# Minibinder design against a Streptomyces peptidoglycan binding-like domain-containing protein

Target sequence: MNMRRHLALASATAVLGGGLAIAPAASAGAVTAPADAPAKEYSCSKIWYSGTALTVRGHTGKRVIEVQCLLKLSQQTGKFWKNHGYKVDGIFGPNTERAVKYHQSKAHILVDGKVGKQTWKTLRTYKY

Starting binder sequence: QKFLTPKEVAKKVNLSESKVKKLIKEWVKSAITDNSVDPEKGLISEQPLHHFVQFLREKGIIQ

A model of the two together, with the target as the first chain:
Amino acid sequence: MNMRRHLALASATAVLGGGLAIAPAASAGAVTAPADAPAKEYSCSKIWYSGTALTVRGHTGKRVIEVQCLLKLSQQTGKFWKNHGYKVDGIFGPNTERAVKYHQSKAHILVDGKVGKQTWKTLRTYKY
Amino acid sequence: QKFLTPKEVAKKVNLSESKVKKLIKEWVKSAITDNSVDPEKGLISEQPLHHFVQFLREKGIIQ
Repeated sequence: MNMRRHLALASATAVLGGGLAIAPAASAGAVTAPADAPAKEYSCSKIWYSGTALTVRGHTGKRVIEVQCLLKLSQQTGKFWKNHGYKVDGIFGPNTERAVKYHQSKAHILVDGKVGKQTWKTLRTYKY
Repeated sequence: QKFLTPKEVAKKVNLSESKVKKLIKEWVKSAITDNSVDPEKGLISEQPLHHFVQFLREKGIIQ
């Protein structure tokens, strides 16, 4: 029973090769959930959300994916997004908030990092 | 509502109007669309244009 919990701590680099009781020498950071970075970026080739619901830091899901796609693909903010290594992960974190503020500044609207109706409008009407 | 004609889209992506009409129809079949896309007329507003351009890139049609 408890051995299954300790197997979750196991590193793939265990030197034993024979036992499932893999050394817990992996730091607590090494047994954390796998990083999502390589395979978890959503495609921006489809429209994820067409509404105007308030979208802010701490939110997740389709609304957040759409905000991130519009920022990434925008002529005004896309270079900023790319240069900072931001990802379309559907998680409205500090990076997404920073990118929204950058957009709001360039669009000359209230810079609060929150995607309300005005920010949705400007994200959707910027020209190429 | 700002709709771009297939001719205007074709100019923006440097493809023929005929090819753009065909590709918009293909894209609508494979994507969730909203009221800003009319596949019968081939019109795209500015917001769907971002997503359509990315669709073209993923297919290798444009850079």

All structures and binding changes here come from computational models, not measurements.

1. The binder changes T33P, P48A and H50P greatly increase predicted affinity, and this becomes the working design. In helix 3, H50 rests on target L73 and Y128, whereas proline meets target L70 and Y126. A48 loosens contact with target I47, which loop residue 33 only grazes either way. A compact ring may suit this hydrophobic patch, though no change is tested alone.

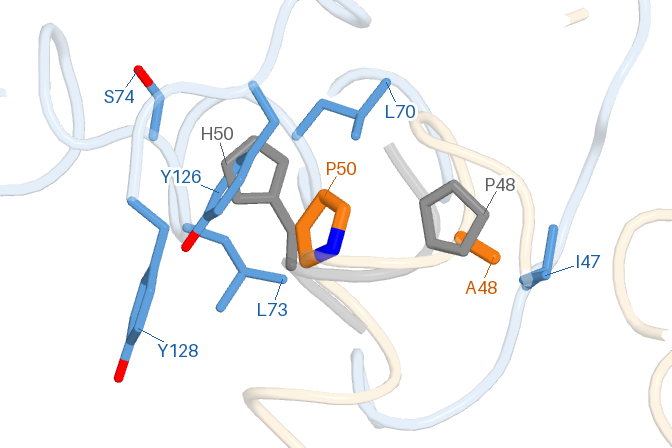
H50P and P48A near target I47, L70, L73, Y126 and Y128, with old side chains gray, new ones orange and target residues blue. In every panel, a dashed line is a polar contact in that particular model; some don't hold up in repeat predictions, and the text doesn't count them.

2. With A48L, L49Y and R57I, all in helix 3, the predicted effect is strongly negative. L48 reaches target W48 and Y49 brushes target Y128, while position 57 loses its light touch on that tyrosine. Binder D34 also gains a hydrogen bond to target W48, so the contacts do not explain the decline.

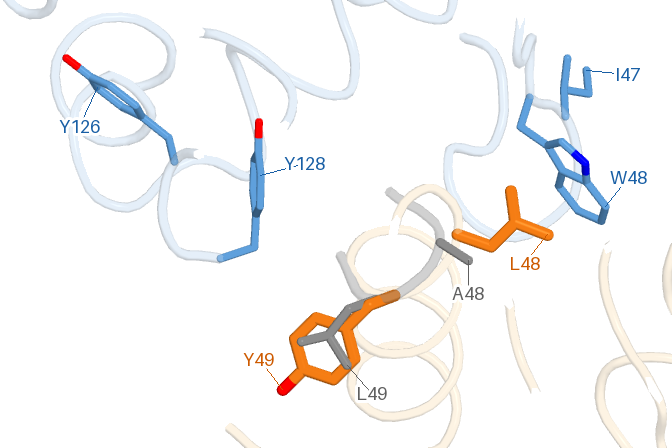
A48L and L49Y beside target I47, W48 and Y128.

3. A31V with Q54E is predicted to be tolerated, leaving affinity about level, and is not kept. Loop residue 31 has no stable contact in either form. In helix 3, glutamate lies against target C44, S45 and L73 just as the similarly shaped glutamine does.

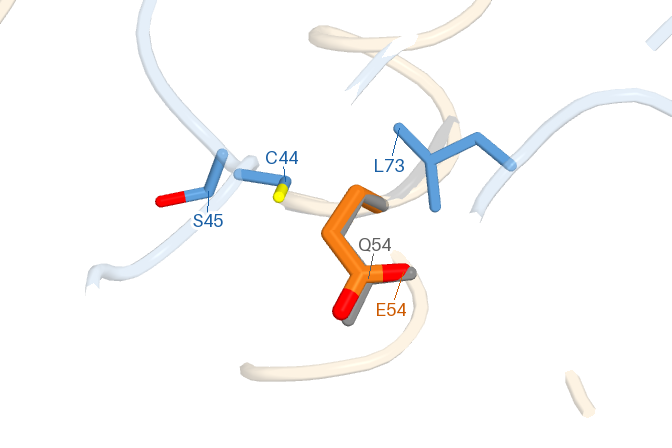
Q54E with target C44, S45 and L73.

4. Predicted affinity decreases sharply with K12F, P33A and P50H. F12 in helix 1 only skims the target, and A33 loses a faint contact with target I47. The restored H50 touches target L70 and L73 and hydrogen-bonds to the T125 backbone, but gives up target Y126. Proline's fit may matter more than the added bond.

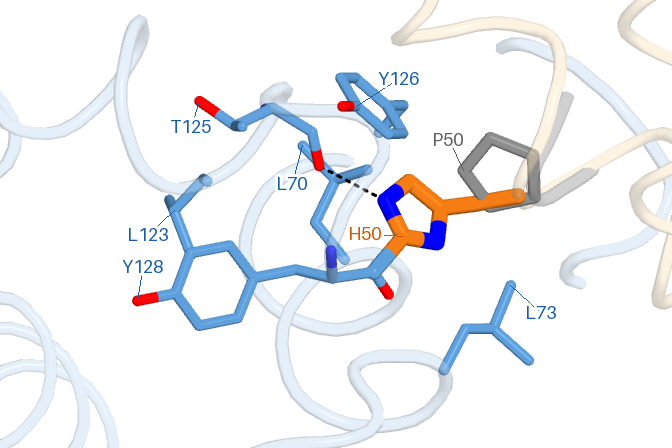
P50H among target L70, L73, T125 and Y126.

5. D34R, E46K and E58Q are predicted to be very damaging. Loop residue 34 loses its hydrogen bond to target S50. In helix 3, position 46 stays off the interface and Q58 keeps the bond to target S45. The lost bond may contribute, as may making the binder more positive against a target rich in lysine and arginine.

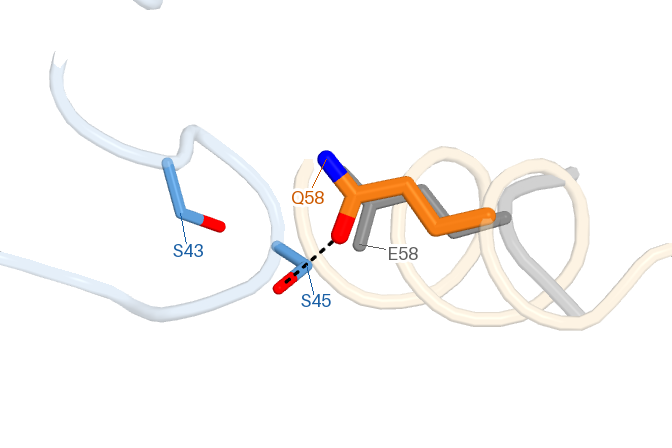
E58Q near target S43 and S45.

6. E46F, H51Y and F55T in helix 3 have a large negative predicted effect. Beforehand, H51 hydrogen-bonds to target E66 and the backbone of target C44 and K46, while F55 grazes target S45. The new complex cannot be modelled reliably, so it is only a guess that tyrosine is too large for the histidine's polar site.

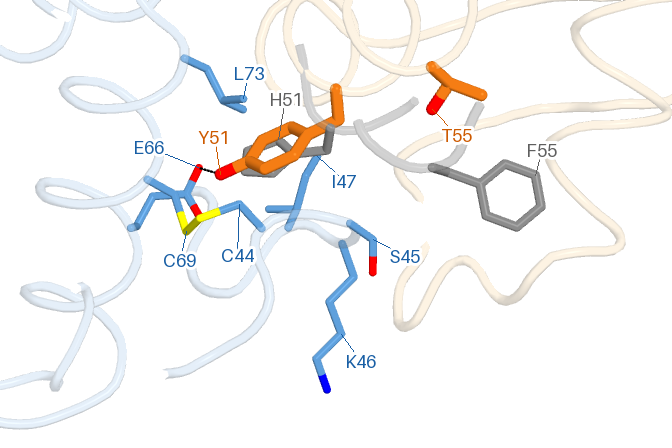
H51Y and F55T with target C44, S45, K46 and E66.

7. Predicted affinity decreases with W27I, L49E and V53F. In helix 2, W27 donates a hydrogen bond to the target S45 backbone; isoleucine cannot, and leans on target W48 instead. F53 makes less contact with target Y128 than valine does, and E49 finds no partner. Either loss could contribute.

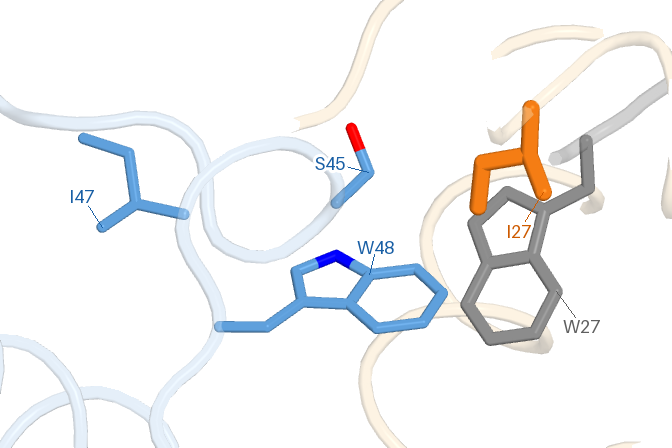
W27I beside target S45, I47 and W48.

8. N35D, A48V and Q54E are predicted to be advantageous, giving a new working design. Where A48 only brushes target I47, V48 sits against target W48, to which binder D34 now hydrogen-bonds. D35 makes no lasting contact and E54 keeps glutamine's neighbours. Valine is the likeliest contributor, although leucine also reaches that tryptophan in design 2, so contact alone seems insufficient.

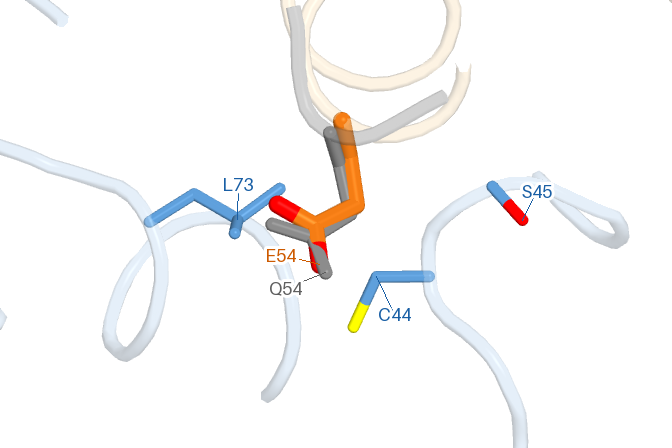
Q54E alongside target C44, S45 and L73.

9. For S36I and H51Q, the predicted effect is strongly negative. Loop residue 36 loses the hydroxyl that bonds to target W48. Q51 still bonds to target E66, but lets go of target W48 and the C44 backbone. The binder slides toward target I47, and its W27 and A31 also leave the tryptophan, suggesting that these contacts depend on one another.

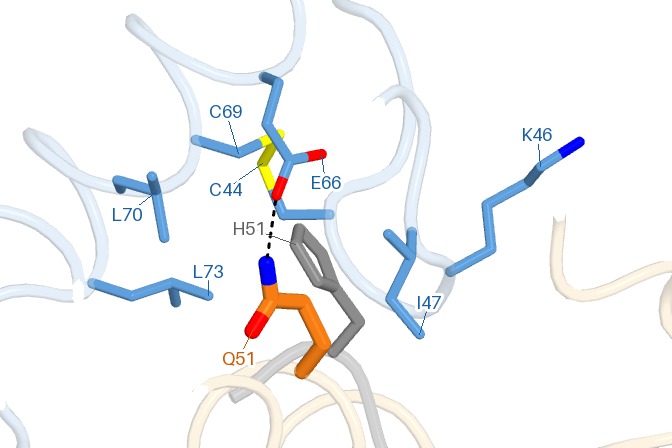
H51Q among target C44, K46, I47 and E66.

10. S45A and L49I increase predicted affinity, and both enter the working design. Binder loop residue 45 stays clear of the target. Unlike leucine, I49 settles against target Y128, and binder Q47 gains a hydrogen bond to the target S50 backbone. Isoleucine's branching may place its hydrophobic surface closer to the tyrosine ring.

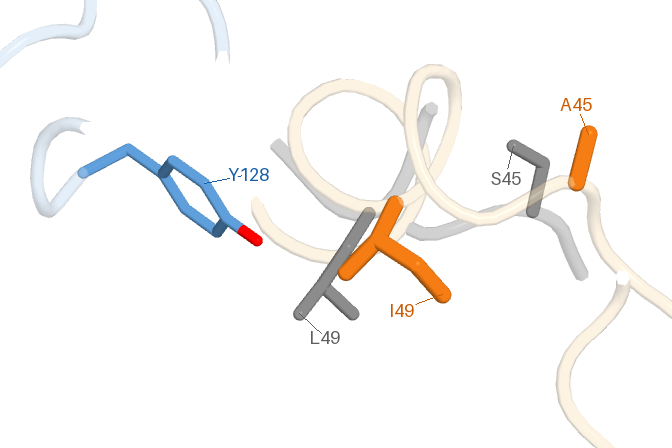
L49I and S45A with target Y128.

11. S30N, Q47K and E58A are predicted to be highly damaging. In helix 3, K47 keeps glutamine's contacts but brings a positive charge close to target R124, and A58 cannot hydrogen-bond to target S45. Position 30 in helix 2 still just grazes target K46. Repulsion and the missing bond are both plausible causes.

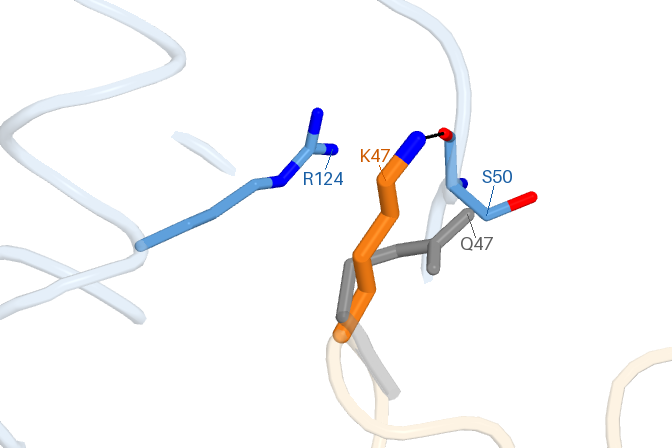
Q47K near target S50 and R124.

12. Predicted affinity decreases steeply with D34E, R57L and E58K. Each gives up a hydrogen bond, to target W48, the Y128 backbone and S45 respectively, and the binder moves from target W48 toward I47. Glutamate preserves the charge at position 34, so that contact may depend on aspartate's shorter reach.

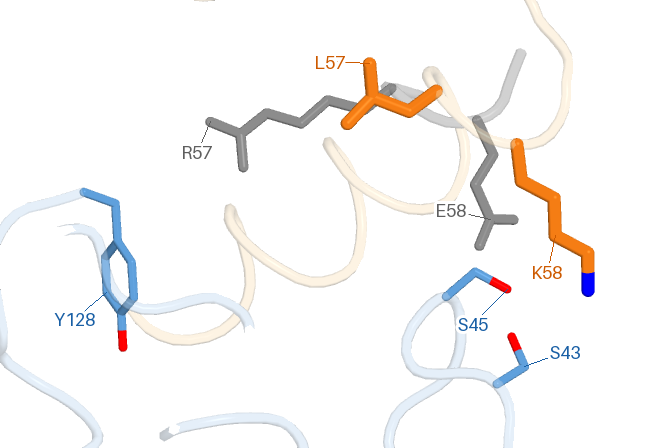
E58K and R57L with target S43, S45 and Y128.

13. The design with I32L, V48A and H51I shows a large decrease in predicted affinity. Loop residue 32 loses its backbone-to-backbone bond with target K46, and A48 no longer reaches target W48. Nonpolar I51 touches target S45, K46 and I47 but cannot replace histidine's hydrogen bonds. The binder repositions, probably through these combined losses.

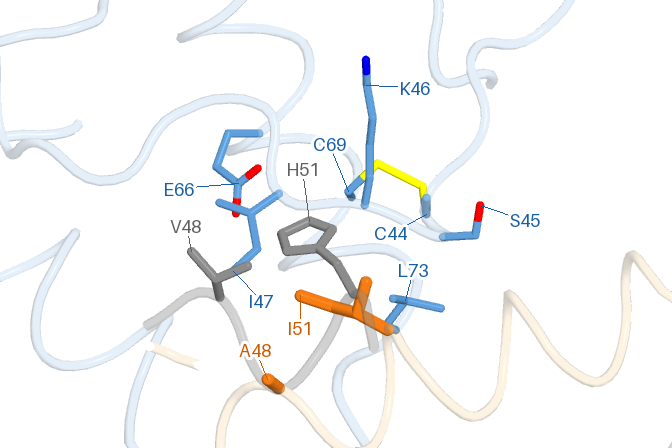
H51I and V48A among target C44, S45, K46, I47 and E66.

14. Together, V48L, P50L and E54S have a strongly negative predicted effect. L48 trades target W48 for I47, and L50 trades target L70 and Y128 for L73. S54 gains a bond to the target S45 backbone, apparently too little to offset a shift that also pulls binder W27 and A31 off the tryptophan.

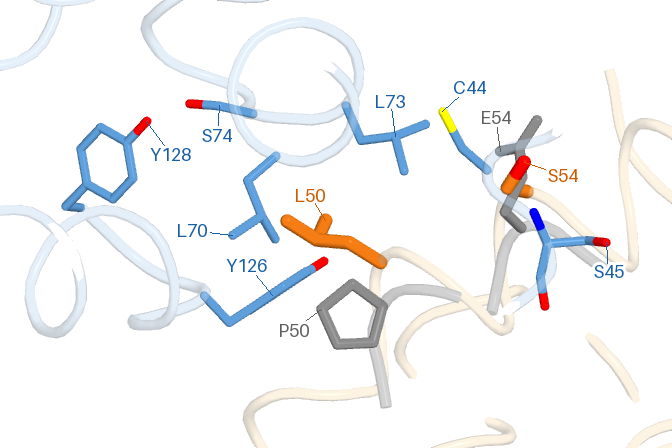
E54S and P50L near target C44, S45, L70, L73 and Y128.

15. S36Q with V48S is predicted to be damaging. Both positions leave target W48 for I47, which the new serine scarcely reaches, and the binder again changes its seating. Glutamine may be too long to reproduce the S36 hydrogen bond, and serine too small and polar to replace valine against an aromatic ring.

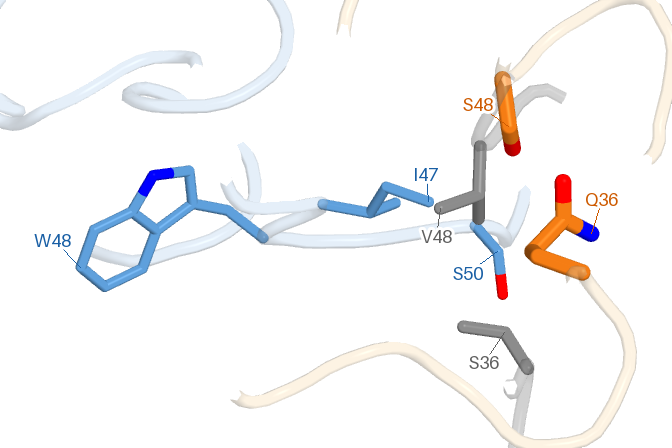
S36Q and V48S beside target I47, W48 and S50.

16. S36N, Q47L and P50F greatly decrease predicted affinity. N36 bonds to target S50 instead of W48, while L47 loses glutamine's bond to the target S50 backbone. F50 covers target L70, L73 and Y126 but leaves Y128, as does the hydrogen bond from binder R57. The extra hydrophobic bulk does not seem to repay these losses.

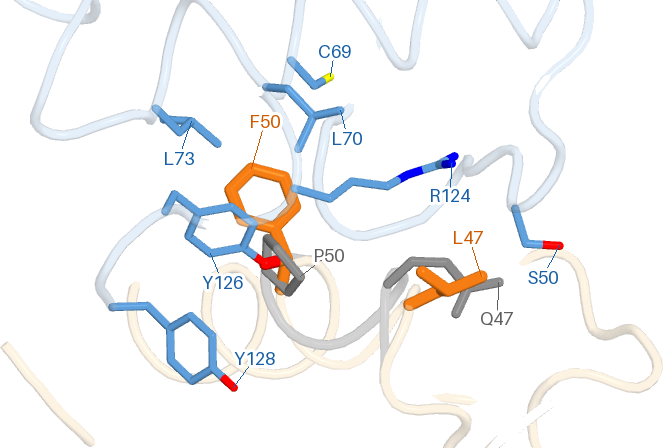
P50F and Q47L among target S50, L70, L73, R124 and Y126.

17. The predicted effect of R57H and E58D is negative. H57 loses arginine's hydrogen bond to the target Y128 backbone, presumably for lack of reach, and binder P50 comes off target L70. D58 still bonds to target S45, making position 57 the likelier cause.

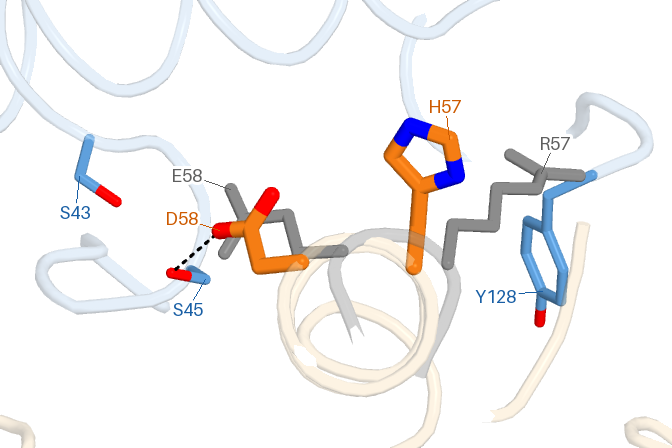
E58D and R57H with target S43, S45 and Y128.

18. D34I, E54R and E58Q are predicted to be severely damaging. In the working design, D34 and E58 bond to target W48 and S45, and E54 lies against target C44, S45 and L73. The variant has no dependable placement, so its contacts are unknown. As in design 5, removing negative charge may be costly.

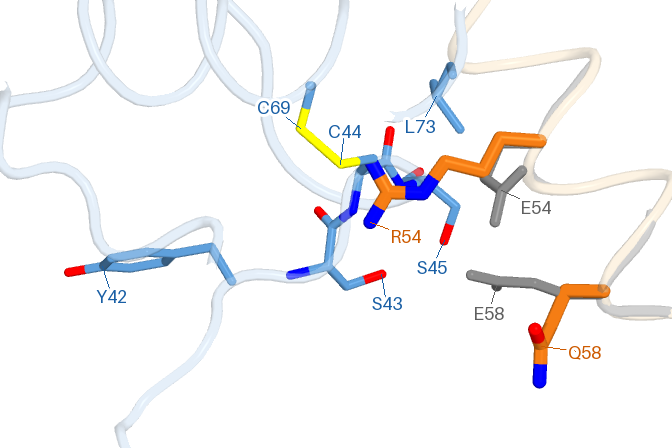
E54R and E58Q, overlaid on the working design's pose, near target S43, C44, S45 and L73.

19. With P50M and H51Q, predicted affinity decreases greatly. M50 exchanges target L70 and Y128 for L73. Q51 keeps the bond to target E66, but its backbone partner switches from target C44 to K46. As in design 9, the binder draws away from target W48, suggesting that glutamine's hydrogen bonding cannot stand in for histidine's ring.

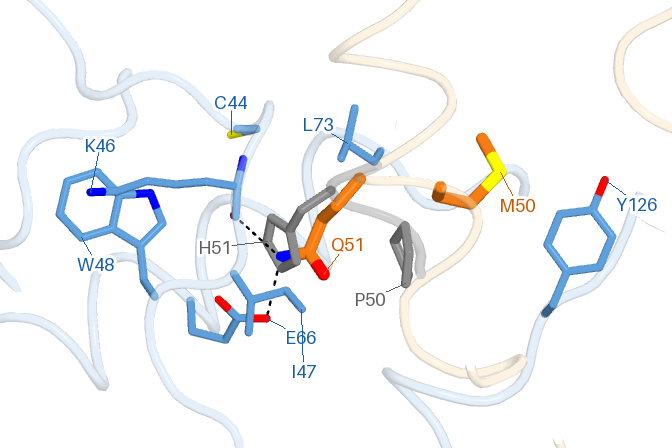
H51Q and P50M among target C44, K46, W48, E66 and L73.

Design 10 is the best overall, with far higher predicted affinity than the start. It carries T33P, N35D, S45A, P48V, L49I, H50P and Q54E, and its interface is modelled with confidence.

Final binder sequence: QKFLTPKEVAKKVNLSESKVKKLIKEWVKSAIPDDSVDPEKGLIAEQVIPHFVEFLREKGIIQ

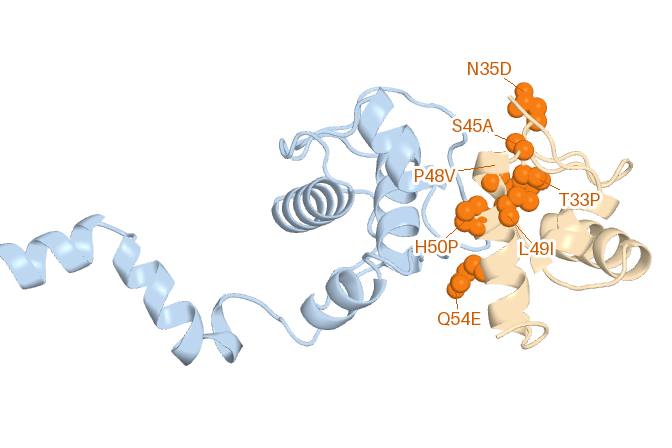
The final complex, with the target pale blue, the binder pale orange and side chains that differ from the start as orange spheres.

The predictions favor a binder that surrounds target W48, although each position's role is inferred from grouped changes. Binder W27, A31, V37 and V48 supply nonpolar surface there, and the short polar D34 and S36 supply hydrogen bonds. Binder H51 touches the same tryptophan while bridging target E66 and the C44 backbone.

Along helix 3, the predictions favor compact hydrophobic residues: P50 against target L70, and I49, P50 and V53 against target Y128. Around them, neutral Q47 bonds to target S50, the long R57 reaches the target Y128 backbone, and acidic E54 and E58 sit by target S45. They disfavor replacing H51, enlarging P50, putting positive charge beside target R124, stripping the acidic contact residues, and any change that moves the binder off target W48 toward I47.